# Nanobody mutations against a Bdellovibrio MarR-type protein

The target is an HTH marR-type domain-containing protein from Bdellovibrio.

Target sequence: MSNEIPESLRLFLRRNINSVSLLDVLFLLKRGAPQTWSPEELSVEMRTNKSYAASQLAELQALNLIHLDGTKYIYDPSPQDREMIEALESLYNSRRSTVINFIYSQPIDSIRDFADAFKIKKD

Starting nanobody, numbered sequentially like the target: QVQLVESGGGLVQSGDSLRLSCTASGRTFSLVLMGWYRQAPGKRRELVADIFRSGLTYYADSVKGRFTISRDNTKDTVYLQMNSLKPEDTAVYYCNALSSAQGQEYWGKGTQVTVSS

Predicted complex (target, then binder):
């Protein structure tokens, strides 16, 4: 049995996903689509603070995976990114530790990503 | 449930071509990604190529330019055209599929490809 993540999904993870918490937010918005989310609503659902929730939503928006619909965010990736996210969710469910280990093996691009991961653990 | 059945393996000479097929049956409407892995004796299983329902493809560096993956969604079949085969391509080739529904992964039983010098 292969432990290797499909190359297309590895590229998606390297370009877009630097933490498990960001991935969890992405899947939450995907599963709830077309439901919209404010930072406050997300913070309650994820049991974190509003500032951290806002930062996660802002990051996903900057990646063009969600967009602002009025004052709230909605899941809206491109068709190609949508396929990637669907396949990634399937792989995450079937090979969870493999995906998590891959995310943690990536270089930390900024101190903010590190600090954001610790904020979700304190709730 | 989805079943994956490979065919098309065999013994060929270096430089020859071979075409593998993998047909999915069952609840196949949600197969978002299909692909091929291979395992040579004494080595770990490695990704060869994969293809999304949309037709987007990816290839391992070792097969780029020689192998072509394609997919017929109306037949739930994925193909691997293997050109300019080398002895290093000798392996059992396994079909793989990821379903967007229920997050399930499926594997075929494999088909042997042997490339003699």
């Amino acid at each position: 049995m292969s432990n290797e993540i499909p190359e297309s999904l590895r590229l998606f993870l390297r370009r877009n996903i630097n933490s498990v918490s960001l991935l969890d937010v992405l899947f939450l918005l995907k599963r709830g689509a077309p439901q919209t989310w404010s930072p406050e609503e997300l913070s309650v659902e994820m049991r974190t603070n509003k500032s951290y929730a806002a930062s996660q939503l802002a990051e996903l928006q900057a990646l063009n995976l969600i967009h602002l619909d009025g004052t709230k965010y909605i899941y809206d990736p491109s068709p190609q990114d949508r396929e990637m996210i669907e396949a990634l969710e399937s792989l995450y469910n079937s090979r969870r530790s493999t995906v998590i280990n891959f995310i943690y093996s990536q270089p930390i691009d900024s101190i903010r990503d590190f600090a954001d991961a610790f904020k979700i653990k304190k709730d | 449930q989805v079943q994956l059945v490979e065919s098309g393996g065999g013994l060929v000479q270096s430089g020859d071509s071979l075409r593998l097929s993998c047909t999915a049956s069952g609840r196949t409407f949600s197969l978002v990604l299909m692909g091929w892995y291979r395992q040579a004796p004494g080595k770990r299983r490695e990704l060869v190529a994969d293809i999304f329902r949309s037709g987007l493809t990816y290839y391992a560096d070792s097969v780029k330019g020689r192998f072509t993956i394609s997919r017929d969604n109306t037949k739930d079949t994925v193909y691997l055209q293997m050109n300019s085969l080398k002895p290093e391509d000798t392996a059992v080739y396994y079909c793989n599929a990821l379903s967007s529904a229920q997050g399930q992964e499926y594997w075929g039983k494999g088909t042997q490809v042997t490339v003699s010098s």

All structures and binding outcomes here are computed predictions, untested by experiment.

## D50S

The binder's D50, in CDR2, grazes the target's P6, E7 and S8. What does D50S do to predicted affinity?

Result: It reduces it. The variant has no reliable pose, which such light contacts do not explain. The starting design remains the current lead.

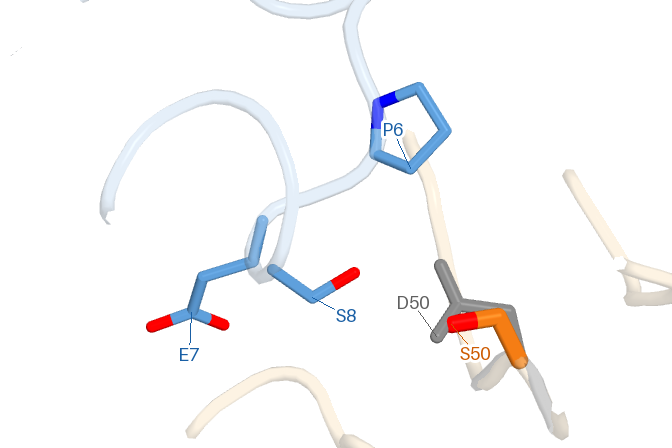
D50S near the target's P6, E7 and S8, with the old side chain gray, the new one orange and target residues blue. In every panel, a dashed line is a polar contact in that particular model; some don't hold up in repeat predictions, and the text doesn't count them.

## G103A

G103, in CDR3, brushes the target's S90, N93 and S94. Does G103A give a stronger binder, a weaker binder or no change?

Result: A much stronger predicted binder, which becomes the current lead. A103 hydrogen-bonds through its backbone to the target's N93. Alanine is less flexible than glycine and may steady the loop for that bond.

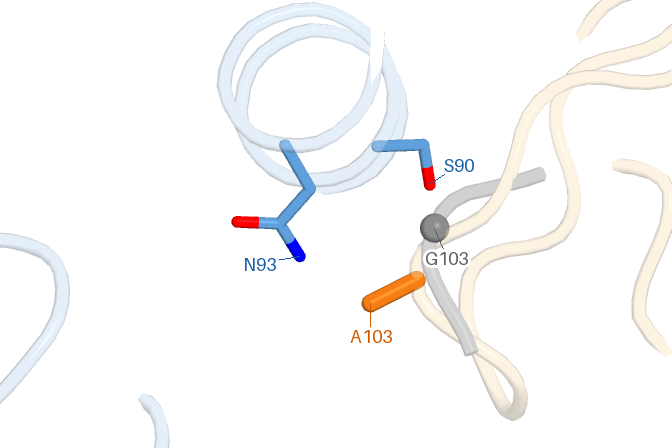
G103A beside the target's S90 and N93.

## L33S

L33, in CDR1, rests against the target's P6 and A87. Would L33S count as affinity-maturing?

Result: No, predicted affinity erodes sharply, and no dependable pose emerges. Small, polar serine probably cannot cover these nonpolar residues as leucine does.

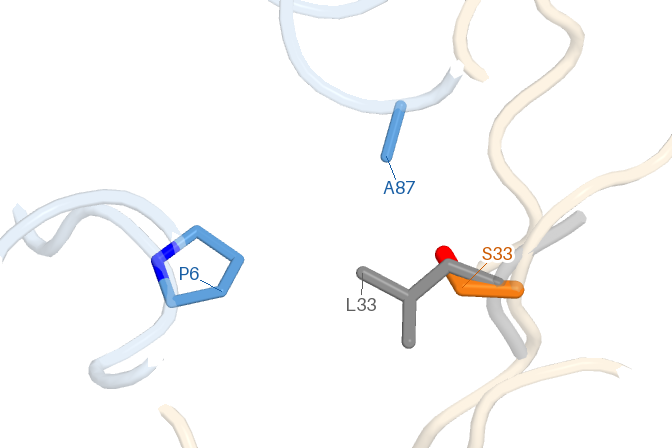
L33S overlaid on the lead's pose, with the target's P6 and A87.

## F52E

F52, in CDR2, packs against the target's S8, E83 and M84. If the current lead acquires F52E, which way does binding move?

Result: Steeply downward, in the prediction, with the pose left uncertain. Glutamate removes the ring and would bring negative charge near the target's E83, both plausible costs.

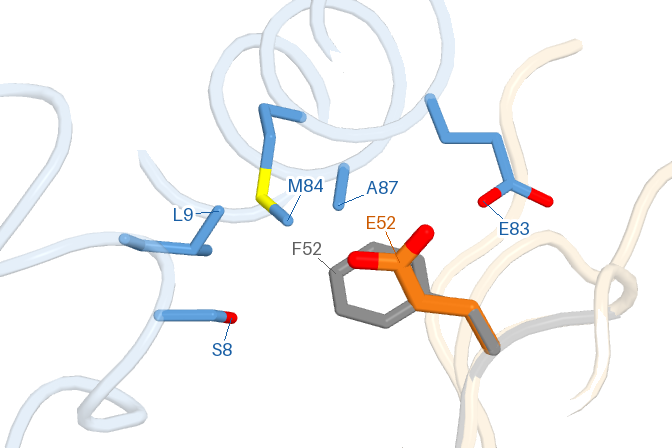
F52E overlaid on the lead's pose, with the target's S8, L9, E83, M84 and A87.

## R53H/S100G

R53, in CDR2, skims the target's E83, while S100, in CDR3, leans on its E86. Is R53H/S100G likely to harm binding?

Result: No, it is predicted to help, and both mutations join the current lead. H53 still skims E83, and G100 lightly touches the target's E86 and S90. These contacts do not explain the gain, and neither mutation can be credited alone.

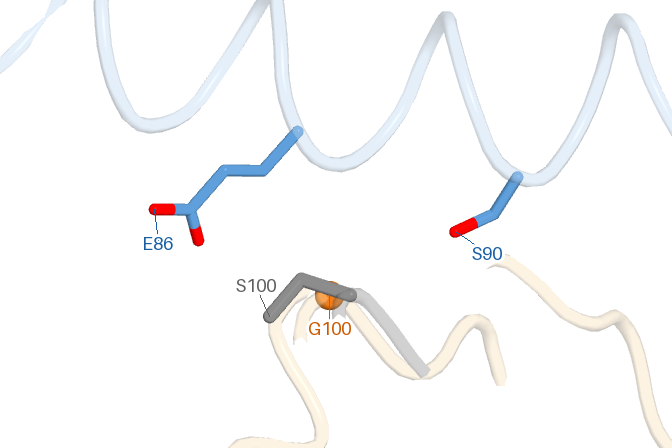
S100G beside the target's E86 and S90.

## F29S/Y58D

F29, in CDR1, makes no lasting target contact, and Y58, in CDR2, lies against the target's E7. Would F29S/Y58D make the binder better?

Result: Probably, yes. Predicted binding improves, and this becomes the current lead. S29 still makes no lasting contact. D58 packs against the target's E7 and S8 and hydrogen-bonds to S8's side chain and backbone, which may outweigh the like charge of E7. The binder's Y37, D50 and F52 also gain packing with the target's R95, P6 and L9, respectively. This variant cannot separate the two mutations' contributions.

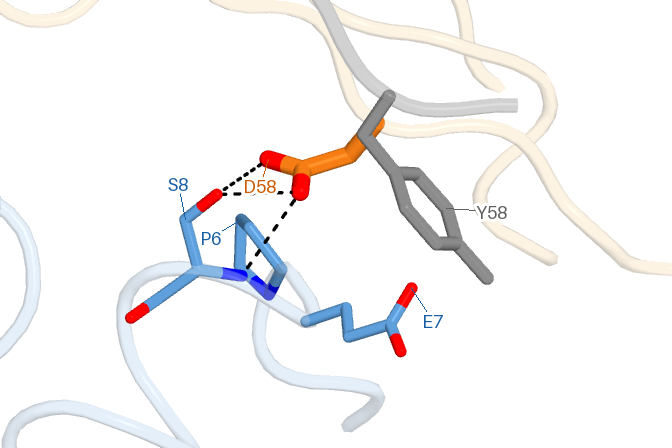
Y58D beside the target's P6, E7 and S8.

## D58Y

The binder's D58 hydrogen-bonds to the target's S8 and sits close to its E7. What does D58Y, with S29 retained, do to predicted affinity?

Result: It reduces it greatly. Y58 packs against E7 but loses the bonds to S8. Also gone are the binder's D50 and F52 contacts with the target's P6 and L9, and H53's backbone bond to the target's E83. This isolates aspartate's value: its short, hydrogen-bonding side chain seems to seat the whole of CDR2.

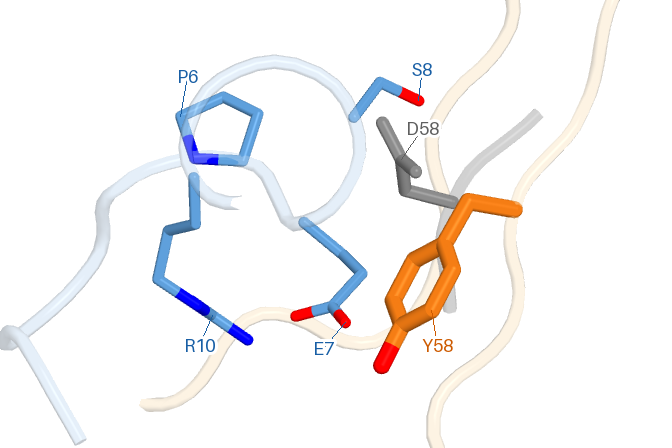
D58Y beside the target's P6, E7, S8 and R10.

## F52I/D58E

In CDR2, F52 now spans the target's S8, L9, E83 and M84, and D58 bonds to S8. Is F52I/D58E a stronger binder, a weaker binder or no change?

Result: A far weaker predicted binder, without a trustworthy pose. Isoleucine stays hydrophobic and glutamate stays acidic, so shape and reach probably matter, though either mutation could be responsible.

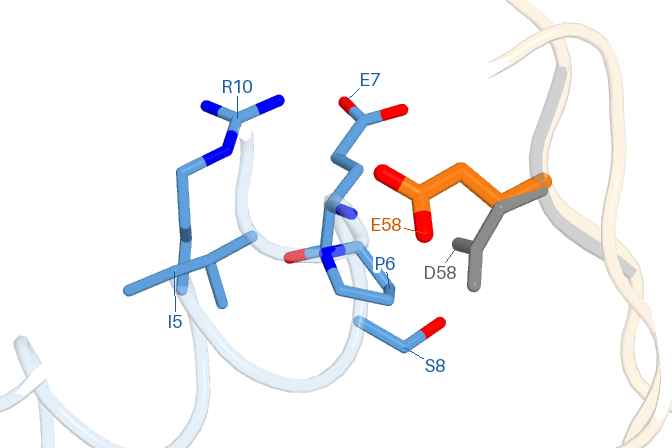
D58E overlaid on the lead's pose, with the target's I5, P6, E7, S8 and R10.

## V32W/S99R

V32, in CDR1, nestles against the target's E83, E86 and A87. S99, in CDR3, makes a backbone hydrogen bond to the target's S90. Would V32W/S99R mature affinity?

Result: No, predicted affinity falls steeply, and no clear pose is found. Both replacements are much larger and may crowd the target's helix, even though arginine could suit its acidic surface.

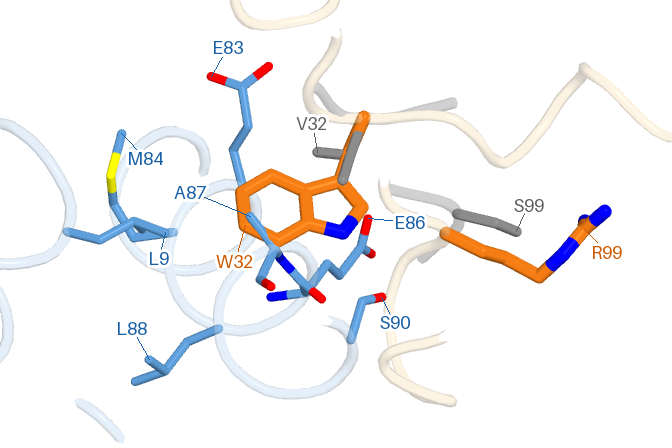
V32W/S99R overlaid on the lead's pose, with the target's L9, E83, M84, E86, A87, L88 and S90.

## F52L

The binder's F52 contacts both the target's S8 and L9 and its E83 and M84. With F52L, which way would binding move?

Result: Far downward, by prediction. L52 keeps only E83 and M84. The binder also loses H53's backbone bond to the target's E83, D58's packing on its S8 and L98's on its L91. Hydrophobicity alone seems insufficient: the broad ring apparently bridges two target segments, which fits the glutamate and isoleucine variants too.

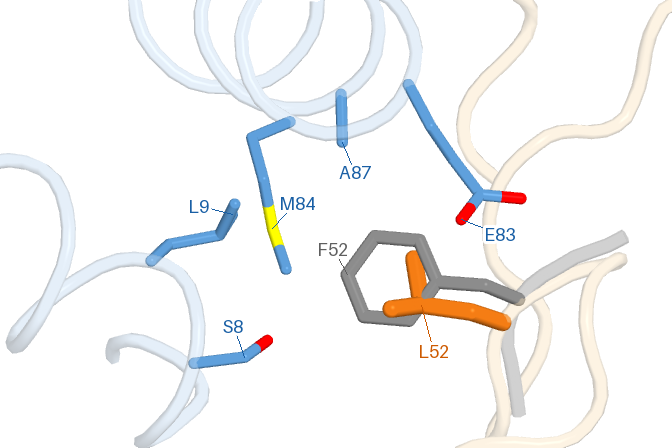
F52L beside the target's S8, L9, E83, M84 and A87.

## G100L/Q104Y

In CDR3, G100 brushes the target's K30, E86 and S90, and Q104 bonds to S90 through its backbone. Is G100L/Q104Y likely to be harmful?

Result: Yes, predicted binding suffers badly, and the pose is unresolved. Added bulk at either position may distort the loop that presents backbone bonds to the target.

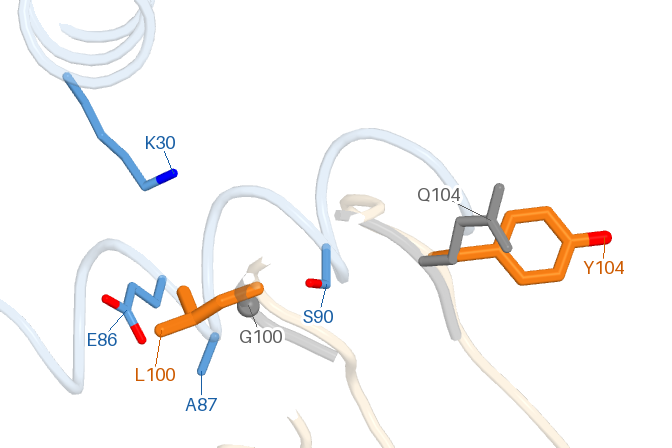
G100L/Q104Y overlaid on the lead's pose, with the target's K30, E86, A87 and S90.

## V32W/S99L

The binder's V32 touches the target's E83, E86 and A87, while S99's backbone bonds to its S90. Would V32W/S99L make the binder better?

Result: Probably not; predicted binding is much worse, with no convincing pose. Arginine's charge therefore cannot explain both V32W variants. The shared tryptophan is a suspect, but position 99 may also reject larger side chains.

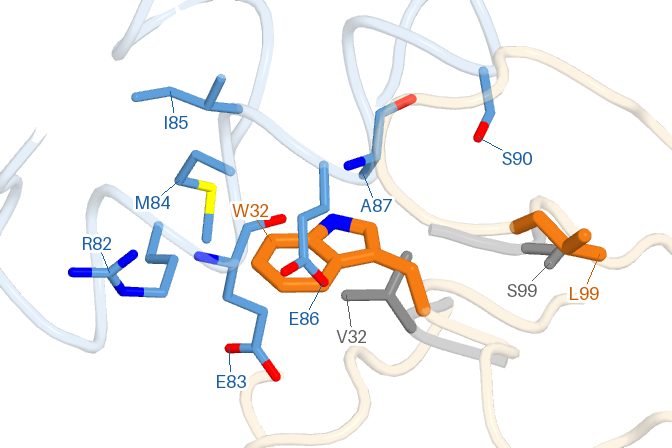
V32W/S99L overlaid on the lead's pose, with the target's R82 through A87 and S90.

## D58F/A103G

The binder's D58 bonds to the target's S8, while A103 packs against the target's E89 and makes a backbone bond to its N93. What does D58F/A103G do to predicted affinity?

Result: It lowers it sharply. F58 packs against the target's E7 and S8 without hydrogen bonds, and G103 only grazes its S90 and N93. The binder's Y37, D50 and F52 lose packing with the target's R95, P6 and L9. Earlier single mutations suggest both changes contribute.

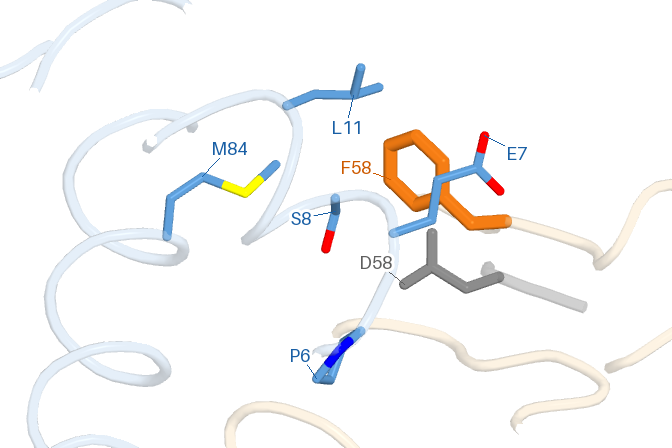
D58F beside the target's P6, E7, S8, L11 and M84.

## L33W/L56H

In the current lead, CDR1's L33 only skims the target's P6, and CDR2's L56 brushes its S8, Q80 and M84. Is L33W/L56H stronger, weaker or unchanged?

Result: A weaker predicted binder, despite new contacts. W33 packs against P6, and H56 hydrogen-bonds to S8. The binder's N96 gains a hydrogen bond to the target's R95, and Y37 shifts its packing from R95 to the target's E4. However, D50 loses its packing on P6, and Q104 its backbone bond to the target's S90. The larger rings may displace more useful contacts than they add.

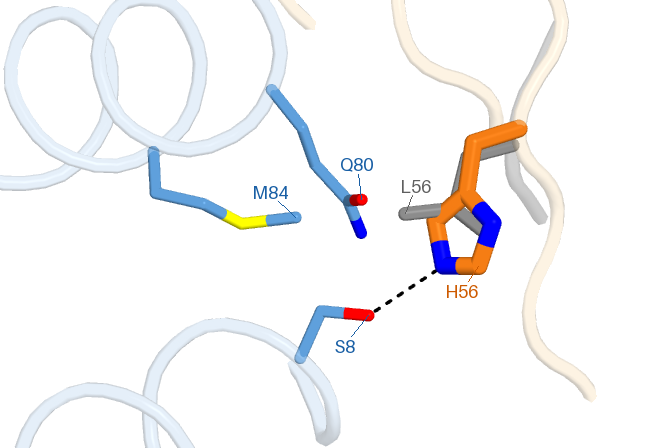
L56H beside the target's S8, Q80 and M84.

## L98F

L98, in CDR3, sits against the target's A87, S90 and L91. Would L98F be affinity-maturing?

Result: No, predicted affinity drops heavily, and no firm pose remains. A rigid ring is probably too bulky for this patch of helix.

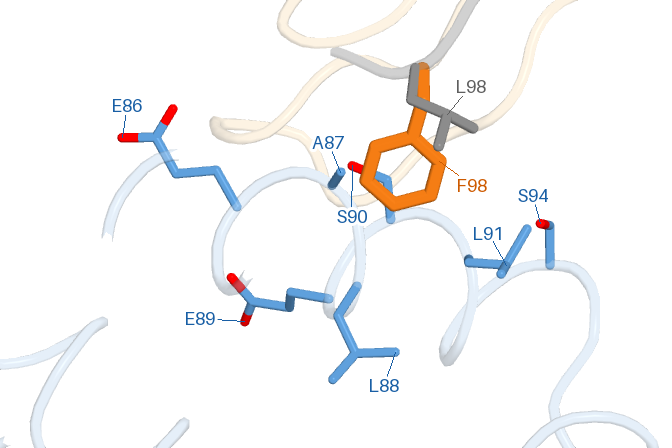
L98F overlaid on the lead's pose, with the target's E86 through L91 and S94.

## T57S/L98M

T57, in CDR2, grazes the target's S8, while CDR3's L98 covers its A87, S90 and L91. With T57S/L98M, which way would binding move?

Result: Downward, by prediction. M98 keeps leucine's contacts, perhaps because it flexes more than phenylalanine, while S57 has no lasting contact. The binder's D50 and F52 lose packing with the target's P6 and L9, and H53 loses its backbone bond to E83. CDR2 seems to loosen, but either mutation could cause that.

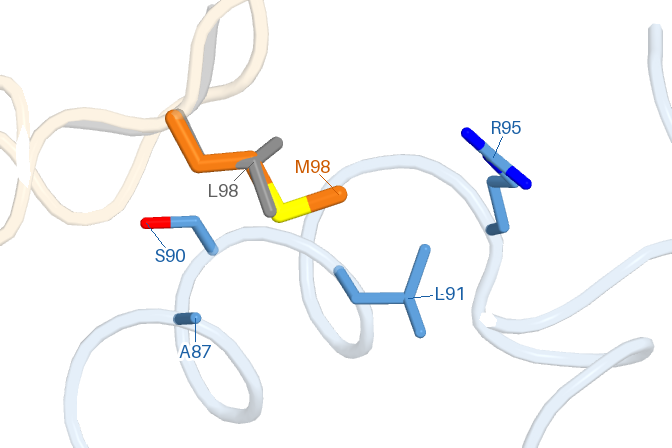
L98M beside the target's A87, S90, L91 and R95.

## The final design

The best design carries F29S/R53H/Y58D/S100G/G103A. Its interface is confidently modelled, and its predicted binding is far better than at the start.

Final sequence: QVQLVESGGGLVQSGDSLRLSCTASGRTSSLVLMGWYRQAPGKRRELVADIFHSGLTDYADSVKGRFTISRDNTKDTVYLQMNSLKPEDTAVYYCNALSGAQAQEYWGKGTQVTVSS

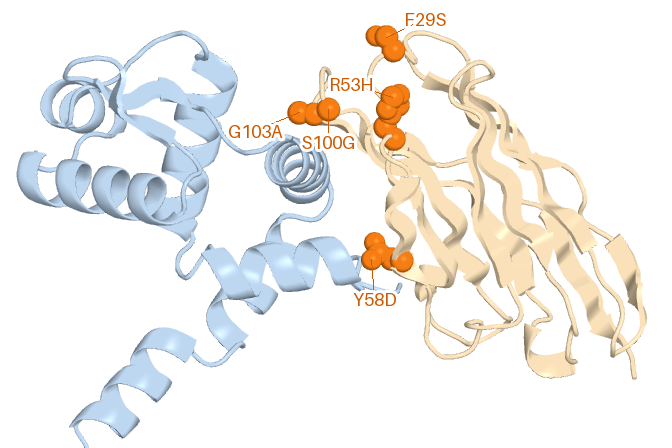
The final complex, with the target pale blue, the binder pale orange and side chains that differ from the start as orange spheres.

## What this target wants

The predictions favor a binder that joins the target's N-terminal segment to its E83–R95 stretch. In CDR2, they favor phenylalanine at 52 to bridge the two, aspartate at 58 to hydrogen-bond with the target's S8, and aspartate at 50 against its P6. The binder's H53 and S54 hydrogen-bond to the target's E83.

Along the target's helix, they favor compact hydrophobic side chains, the binder's V32 and L98. In CDR3, alanine at 103 supports a backbone bond to the target's N93, while S99 and Q104 make backbone bonds to its S90. The binder's E105 and Y37 hold the target's R95 by a salt bridge and a hydrogen bond, though neither was varied.

The predictions disfavor serine at binder positions 33 and 50, removing the ring at 52, and aromatic residues at 58 or 98. Extra bulk at 32, 99, 100 and 104 also looks risky, although it was tested only in pairs.